# Reshaping a minibinder against a GntR family regulator

The target is a GntR family transcriptional regulator from Lachnoclostridium, possibly a single domain of it: MGFRSDMPIYLQISMQLKEKILNGEYNNDDKLPSVRELSVIYEVTALTIQRALAQLELEGVIYSKKGVGSFVKPGCHLHLEQQMVIEKTKEYVNNMKNLGLRDNDIFELIKGVIKNE

We start from this 64-residue minibinder: MPRPMSPAEAATDEGYARYQRLMERAVQGDFDEEADKDNPEFKEIKSANDAYLEYLDGGYLANF

The two are predicted to dock like this:
Amino acid sequence: MGFRSDMPIYLQISMQLKEKILNGEYNNDDKLPSVRELSVIYEVTALTIQRALAQLELEGVIYSKKGVGSFVKPGCHLHLEQQMVIEKTKEYVNNMKNLGLRDNDIFELIKGVIKNE
Amino acid sequence: MPRPMSPAEAATDEGYARYQRLMERAVQGDFDEEADKDNPEFKEIKSANDAYLEYLDGGYLANF
């Protein structure tokens, strides 16, 4: 329900599924929820889910078995982690710059958050 | 002219390969489900999606 309007919904779902794989919710060779289950979870059409899964398969994140479903592809975790961390970091930095923060302000903010954790 | 896909076709290796190519086209294309509902290429993609989903669920998808 909380999808951005500036990016296709199926791409946003693919990104969220990658986050779940990174977080360990799905491990190597685990079967992802069915298309029907995912369509209920994300409140989208089955076509939107299948487009998201096709994107993930194109990226080498999952593989599919005809008539069974989609599975996490072994060996992608480290690369995917690096990709997603970079993407999240770019998003954060861009958001802070849009609020008017300079590079040094951003560094000090990050140090403060880390220290208080 | 869209060529519809049946669940029986989707069950074959050839039909699955066609389904995969159509889903790849759906990822690469800039389709909108509402705006493109009468677009022949999009209707073919949707037909393949529906057929494979019906095959995957054993032909008893809930339409409730």

The site has a helical part, including the target's Val35, Leu47, Gln50 and Arg51, and a stretch of strand and loop from Ser64 to Val68. The binder meets both mainly through its second and third helices.

Every structure and every change in binding here is computed, and none is measured. Each round edits the best design so far, which we call the parent.

## Round 1: Y19T/Y55E

We begin with Y19T/Y55E, which ranks worse than the parent. In the binder, Tyr19 on helix 2 hydrogen-bonds to target Gln50, and Tyr55 on helix 3 rests against target Lys66 and Gly67. The variant cannot be placed reliably, and either lost ring could be responsible.

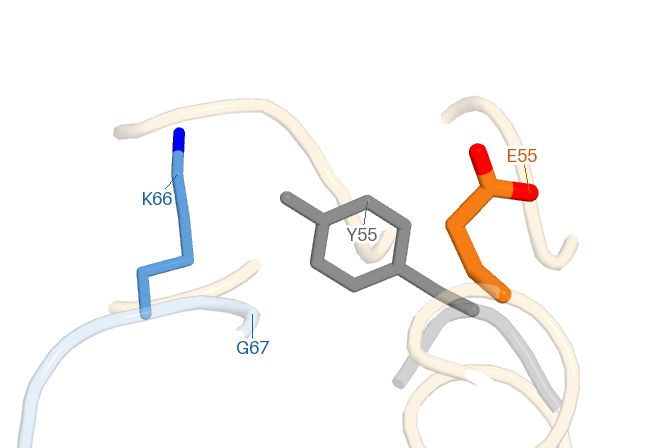
Y55E near target Lys66 and Gly67, overlaid on the parent's pose, with the old side chain gray, the new one orange and target residues blue. Only one of the repeated predictions is pictured each time, with dashes for its possible hydrogen bonds; the text counts only contacts that most of the models share.

## Round 2: Y16L

Y16L, in helix 2, gives a predicted loss. The parent's Tyr16 lies against target Lys66, whereas leucine leaves the binding mode uncertain. A flat aromatic ring probably suits lysine's long side chain better than a branched hydrocarbon does.

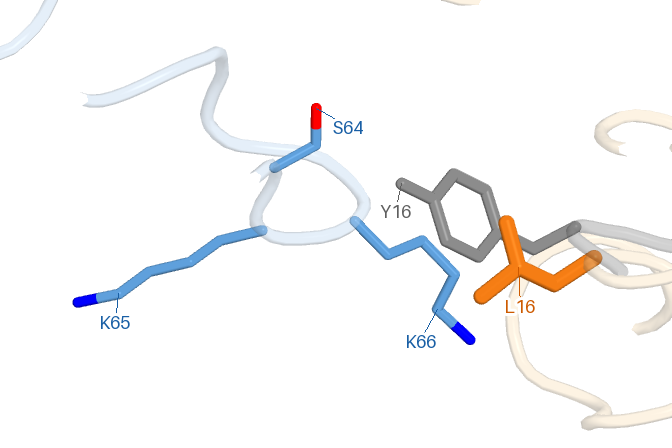
Y16L, overlaid on the parent's pose, beside target Ser64, Lys65 and Lys66.

## Round 3: E33Y/L53I

The pair E33Y/L53I underperforms in silico. The binder's loop residue Glu33 hydrogen-bonds to target Thr45 and touches Leu47, while Leu53 on helix 3 meets target Val35. Without a dependable model of the variant, we cannot follow either contact.

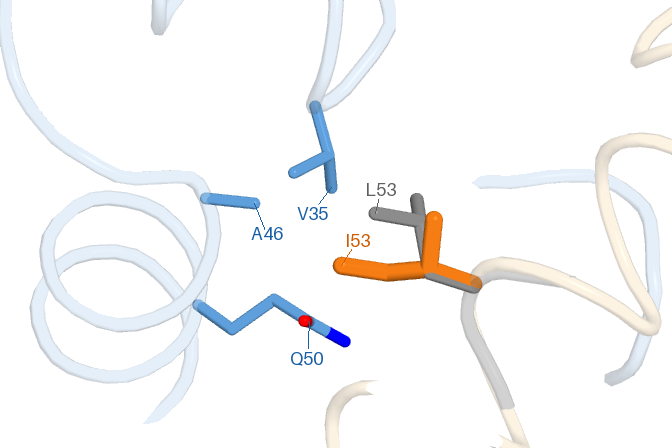
L53I, overlaid on the parent's pose, near target Val35, Ala46 and Gln50.

## Round 4: D13L/F31Y

With D13L/F31Y, we expect a weaker binder. Asp13 on helix 2 forms a salt bridge with target Lys66, and the binder's loop residue Phe31 only grazes target Arg51. The variant's placement is unresolved, but leucine cannot supply that charge, which may contribute.

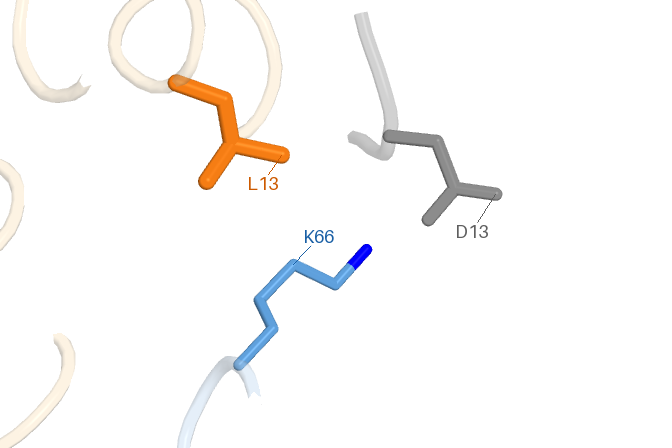
D13L, overlaid on the parent's pose, beside target Lys66.

## Round 5: A26F

A26F, in helix 2, ranks better and becomes the parent. Like alanine, Phe26 touches target Arg51 and hydrogen-bonds to it through the backbone, but it also reaches target Leu47. Covering that nonpolar surface seems to outweigh the packing lost between binder Met23 and Leu47, and between binder Glu33 and target Thr45.

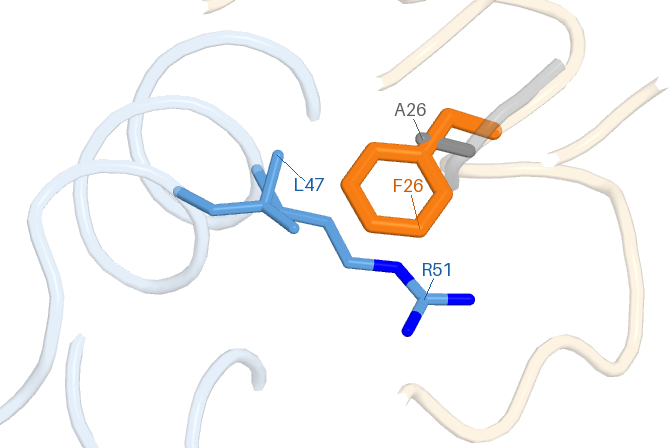
A26F with target Leu47 and Arg51.

## Round 6: Q28H/F31I

Next comes Q28H/F31I, a predicted loss. His28 on helix 2 settles against target Leu58, which glutamine only brushes, and binder Val27 joins it. Ile31 keeps the backbone hydrogen bond to target Arg51, but binder Gly29 loses its own, so a disturbed loop may offset the added packing.

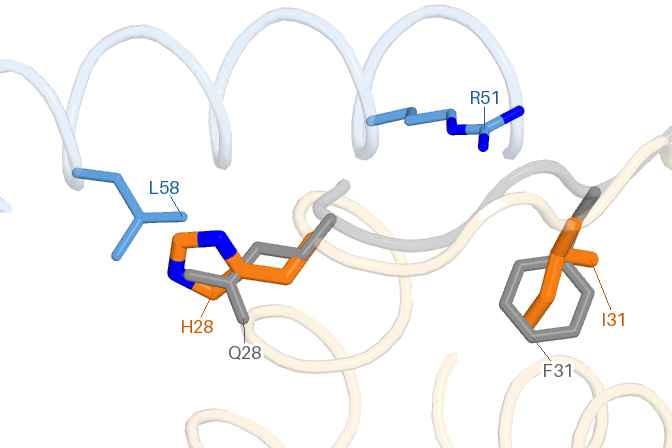
Q28H and F31I with target Arg51 and Leu58.

## Round 7: Y16K/N63F

Y16K/N63F ranks far worse. Lys16 puts a positive charge where the binder's tyrosine meets target Lys66, while Asn63, on helix 3, has no lasting contact to lose. Repulsion is plausible, although no trustworthy complex emerges to show it.

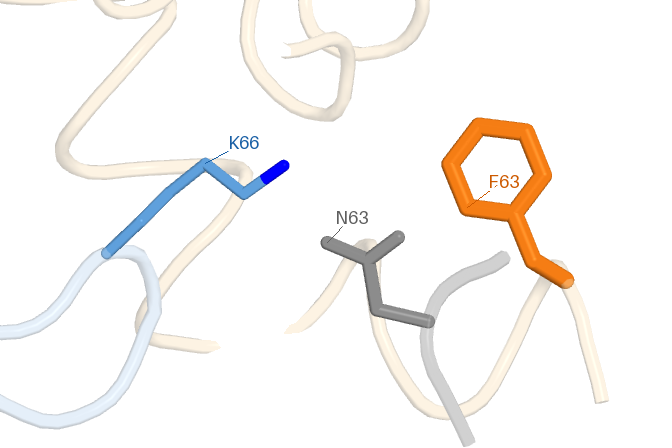
N63F, overlaid on the parent's pose, with target Lys66.

## Round 8: Q20K/Q28L

Q20K/Q28L outperforms the parent in silico, and we carry both replacements forward. These helix 2 glutamines hardly reach the target. Now Lys20 forms a salt bridge with target Glu57 and a hydrogen bond to Ser64, and Leu28 packs against target Leu58. Binder Tyr16 also gains a hydrogen bond to Ser64, though binder Leu56 leaves target Val68. Opposite charges pair and nonpolar surfaces meet, so either replacement could help.

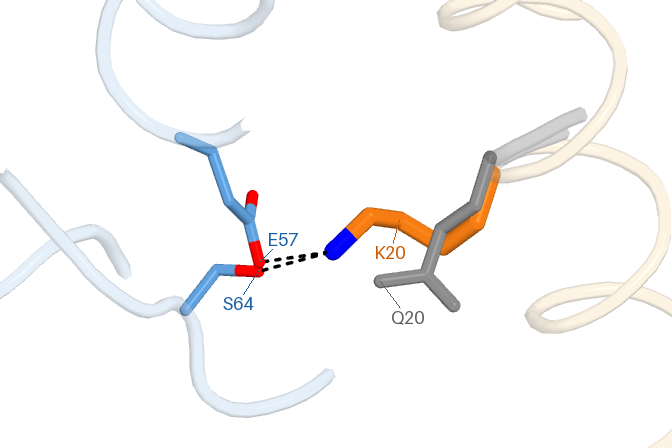
Q20K with target Glu57 and Ser64.

## Round 9: F26H/E33P

For F26H/E33P, the prediction is weaker binding. His26 still touches target Leu47 and Arg51 but lacks the backbone hydrogen bond to Arg51, and Pro33 gives up glutamate's contact with Leu47. Binder Leu28 also slips off target Leu58, while binder Leu56 regains target Val68.

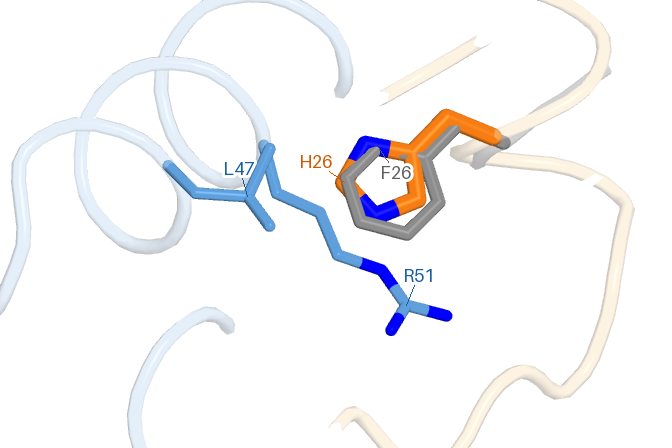
F26H with target Leu47 and Arg51.

## Round 10: V27S

V27S, in helix 2, ranks worse. Valine packs against target Ala54, Gln55 and Leu58. Serine keeps the Ala54 contact and hydrogen-bonds to Gln55 and, through its backbone, to target Tyr10. Those polar bonds apparently do not repay the lost nonpolar packing.

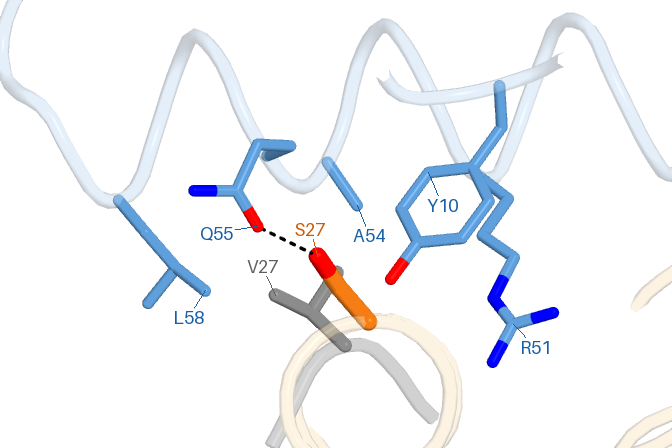
V27S among target Tyr10, Arg51, Ala54, Gln55 and Leu58.

## Round 11: E33R/Y55L

E33R/Y55L brings a large predicted loss. Arg33 loses glutamate's hold on target Leu47, and Leu55 only skims target Gly67, where tyrosine packs. Glycine leaves the backbone exposed, which may favor a flat ring, but we cannot separate the two effects.

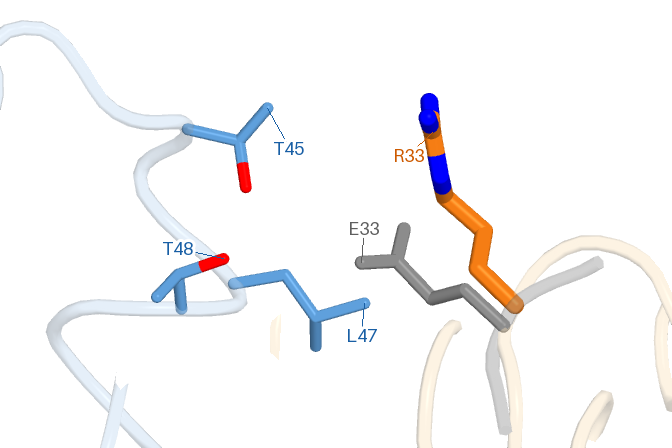
E33R near target Thr45, Leu47 and Thr48.

## Round 12: F26E

The F26E variant is expected to be a far weaker binder. It trades the ring covering target Leu47 and Arg51 for a carboxylate, and no reliable arrangement results. Arginine might seem to invite an acid, but this spot appears to prefer nonpolar bulk.

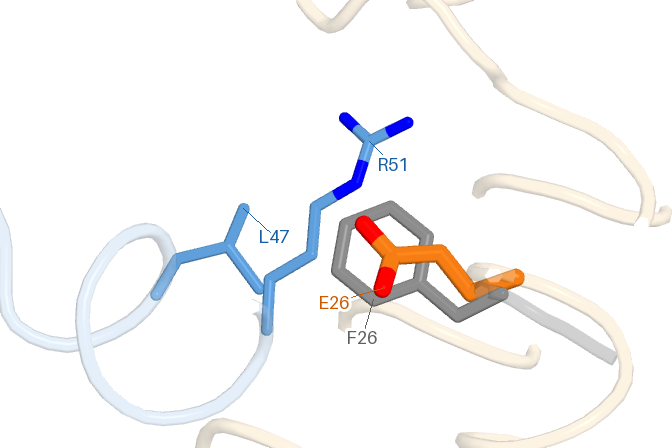
F26E with target Leu47 and Arg51.

## Round 13: K43Q/D50E

K43Q/D50E ranks about the same, so the parent stays. Neither helix 3 position holds a steady target contact, before or after. Contacts appear elsewhere, including binder Tyr52 against target Lys66, without a predicted benefit.

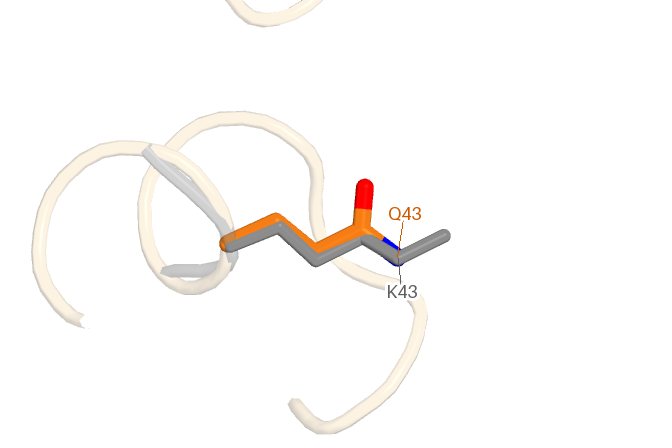
K43Q, with no target residue close enough to draw.

## Round 14: E33K/L53K

E33K/L53K underperforms by a wide margin in silico. In the parent, Glu33 touches target Leu47, and Leu53 lies against target Val35 and Arg36. The variant's docking is uncertain, but Lys53 would bring positive charge toward a nonpolar residue and an arginine. Reversing the loop's charge may also hurt.

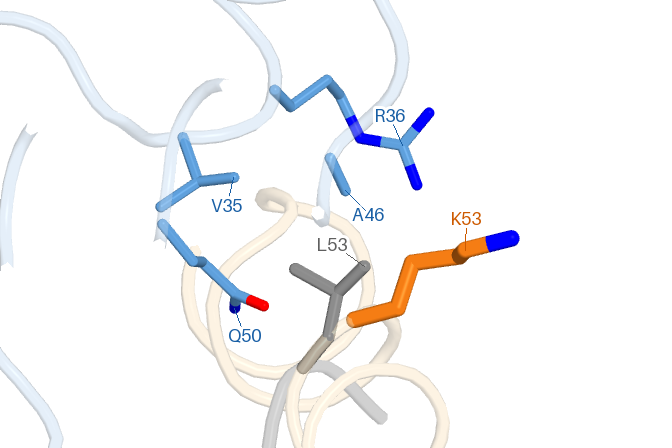
L53K near target Val35, Arg36, Ala46 and Gln50.

## Round 15: N49G/G59N

N49G/G59N, both in helix 3, gives a large predicted gain and becomes the parent. Asn49 packs against target Leu47 and Gln50 and hydrogen-bonds to Gln50, whereas Gly49 bonds to Gln50 through its backbone. Asn59 adds a hydrogen bond to the backbone of target Gly67, from a position previously without a steady partner.

Binder Glu33 also gains a hydrogen bond to target Thr48, and binder Lys46 meets Leu47. Perhaps removing a side chain lets the helix settle while Asn59 anchors it farther along, but the credit belongs to the pair.

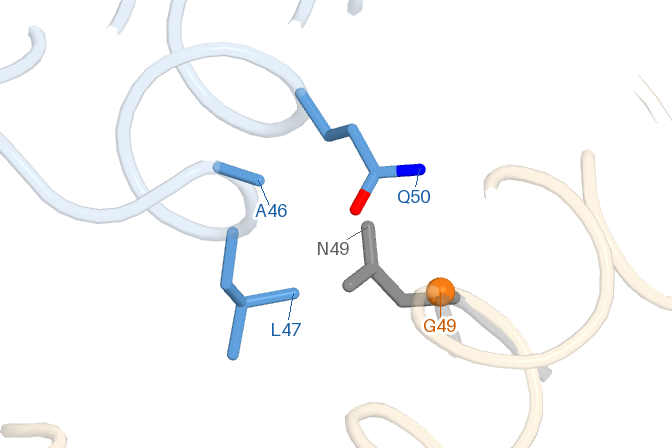
N49G with target Ala46, Leu47 and Gln50.

## Round 16: F26H

F26H, now on its own, ranks worse. His26 keeps the packing against target Leu47 and Arg51 and the backbone hydrogen bond, so its contacts do not explain the result. Some packing appears elsewhere, but binder Leu28 again leaves target Leu58. That shift, or histidine's greater polarity, may be the cost.

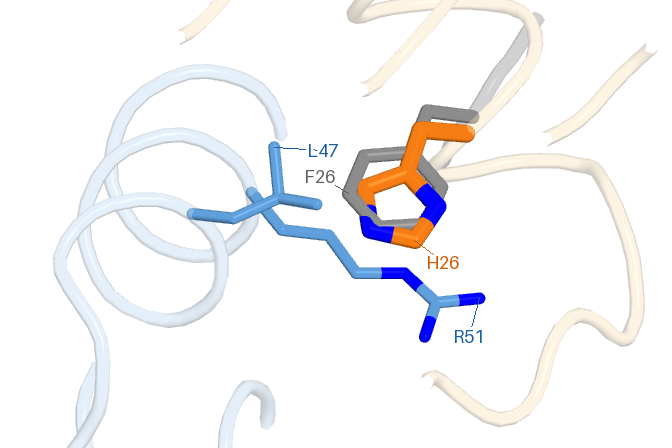
F26H beside target Leu47 and Arg51.

## Round 17: Y16N/Y19W

We expect a far weaker binder from Y16N/Y19W. Asn16 still touches target Lys66 but loses tyrosine's hydrogen bond to Ser64, while Trp19 keeps the bond to target Gln50. Helix 3 gains some packing, yet its Tyr52 loses a hydrogen bond to the backbone of target Gly67. The lost bonds along this stretch may matter most.

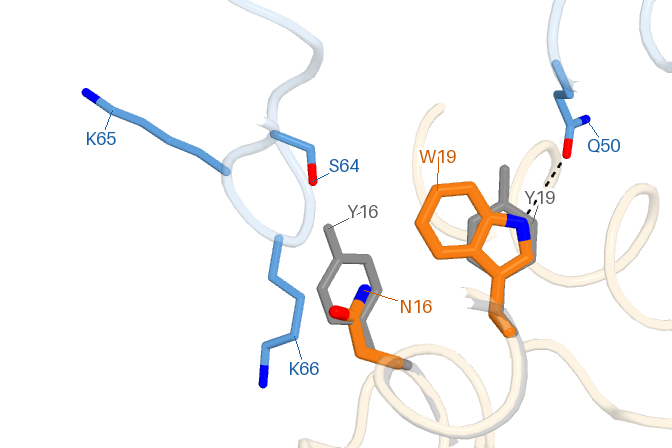
Y16N and Y19W with target Gln50, Ser64, Lys65 and Lys66.

## Round 18: V27I/E33R

V27I/E33R underperforms in silico. Ile27 extends valine's packing on target Ala54 and Gln55 to Arg51 and Leu58, but binder Glu24 and Leu28 lose Leu58. Arg33 scarcely reaches target Thr45, whereas glutamate hydrogen-bonds to both Thr45 and Thr48. Crowding, lost hydrogen bonds or both could be responsible.

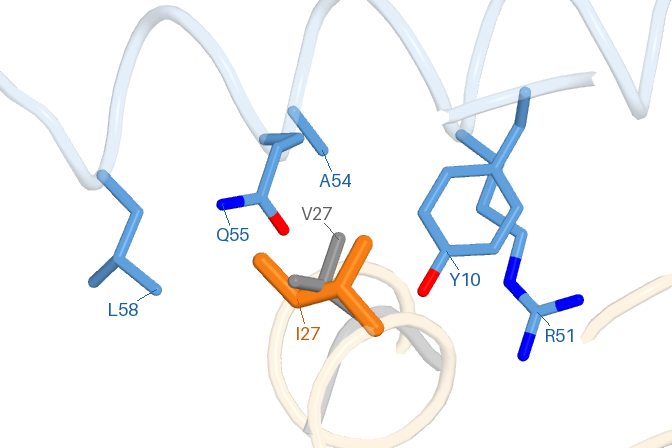
V27I among target Tyr10, Arg51, Ala54, Gln55 and Leu58.

## Round 19: A11V/T12I

A11V/T12I is a predicted loss. Val11, on helix 1, loses alanine's backbone hydrogen bond to target Lys66, although Ile12 in the adjoining loop packs against that lysine more than threonine does. Binder Tyr16 and Lys20 lose their bonds to target Ser64, and binder Asn59 its bond to target Gly67. The added bulk may displace this edge of the interface.

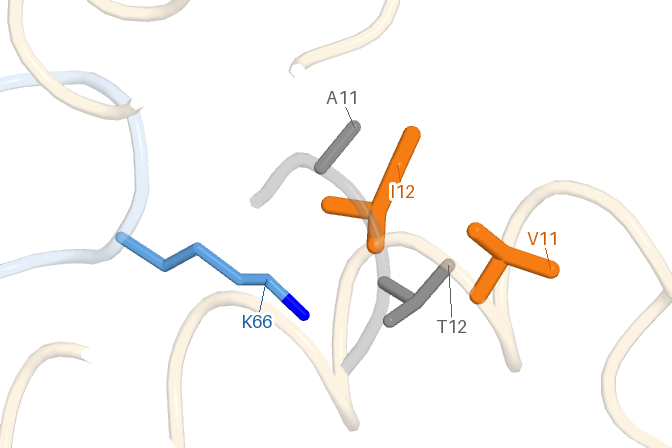
A11V and T12I beside target Lys66.

## The resulting design: Q20K/A26F/Q28L/N49G/G59N

The best design comes from round 15. It ranks far better than the start, and its interface is predicted with confidence.

Here is its sequence: MPRPMSPAEAATDEGYARYKRLMERFVLGDFDEEADKDNPEFKEIKSAGDAYLEYLDGNYLANF

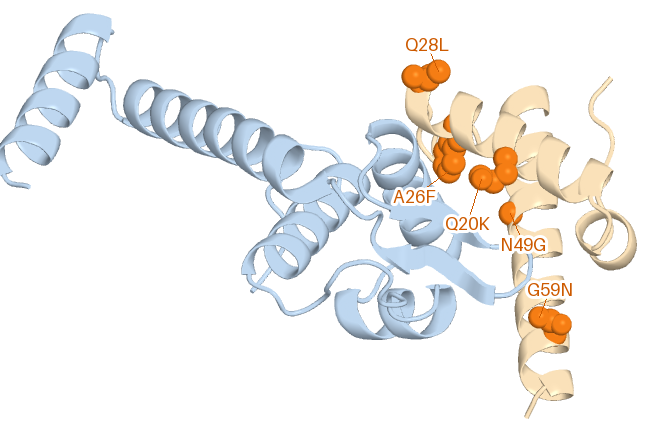
The whole final complex, with the target pale blue, the binder pale orange and side chains that differ from the start as orange spheres.

## What this target wants

On the target's helical face, the predictions favor nonpolar side chains: binder Phe26 over target Leu47 and Arg51, Val27 against Ala54 and Gln55, and Leu28 against Leu58. Position 26 has the clearest evidence, with phenylalanine outranking alanine, histidine and glutamate.

Along target Ser64 to Gly67, they favor tyrosines at binder positions 16, 52 and 55, with hydrogen bonds from Asn59 and the backbone of Ala11. The binder's Asp13, Lys20 and Asp57 complement the charges of target Lys66, Glu57 and Arg36, respectively. Binder Glu33 engages target Thr45 and Thr48, Tyr19 and Gly49 bond to target Gln50, and Leu53 covers target Val35. Most of these preferences rest on paired replacements or modelled contacts alone, so Lys20 is best kept with Leu28, and Gly49 with Asn59.

The predictions disfavor polar replacements at binder positions 26 and 27 and losing the ring at 16. More tentatively, they argue against replacing Glu33, putting positive charge at 53, or adding bulk at 11 and 12.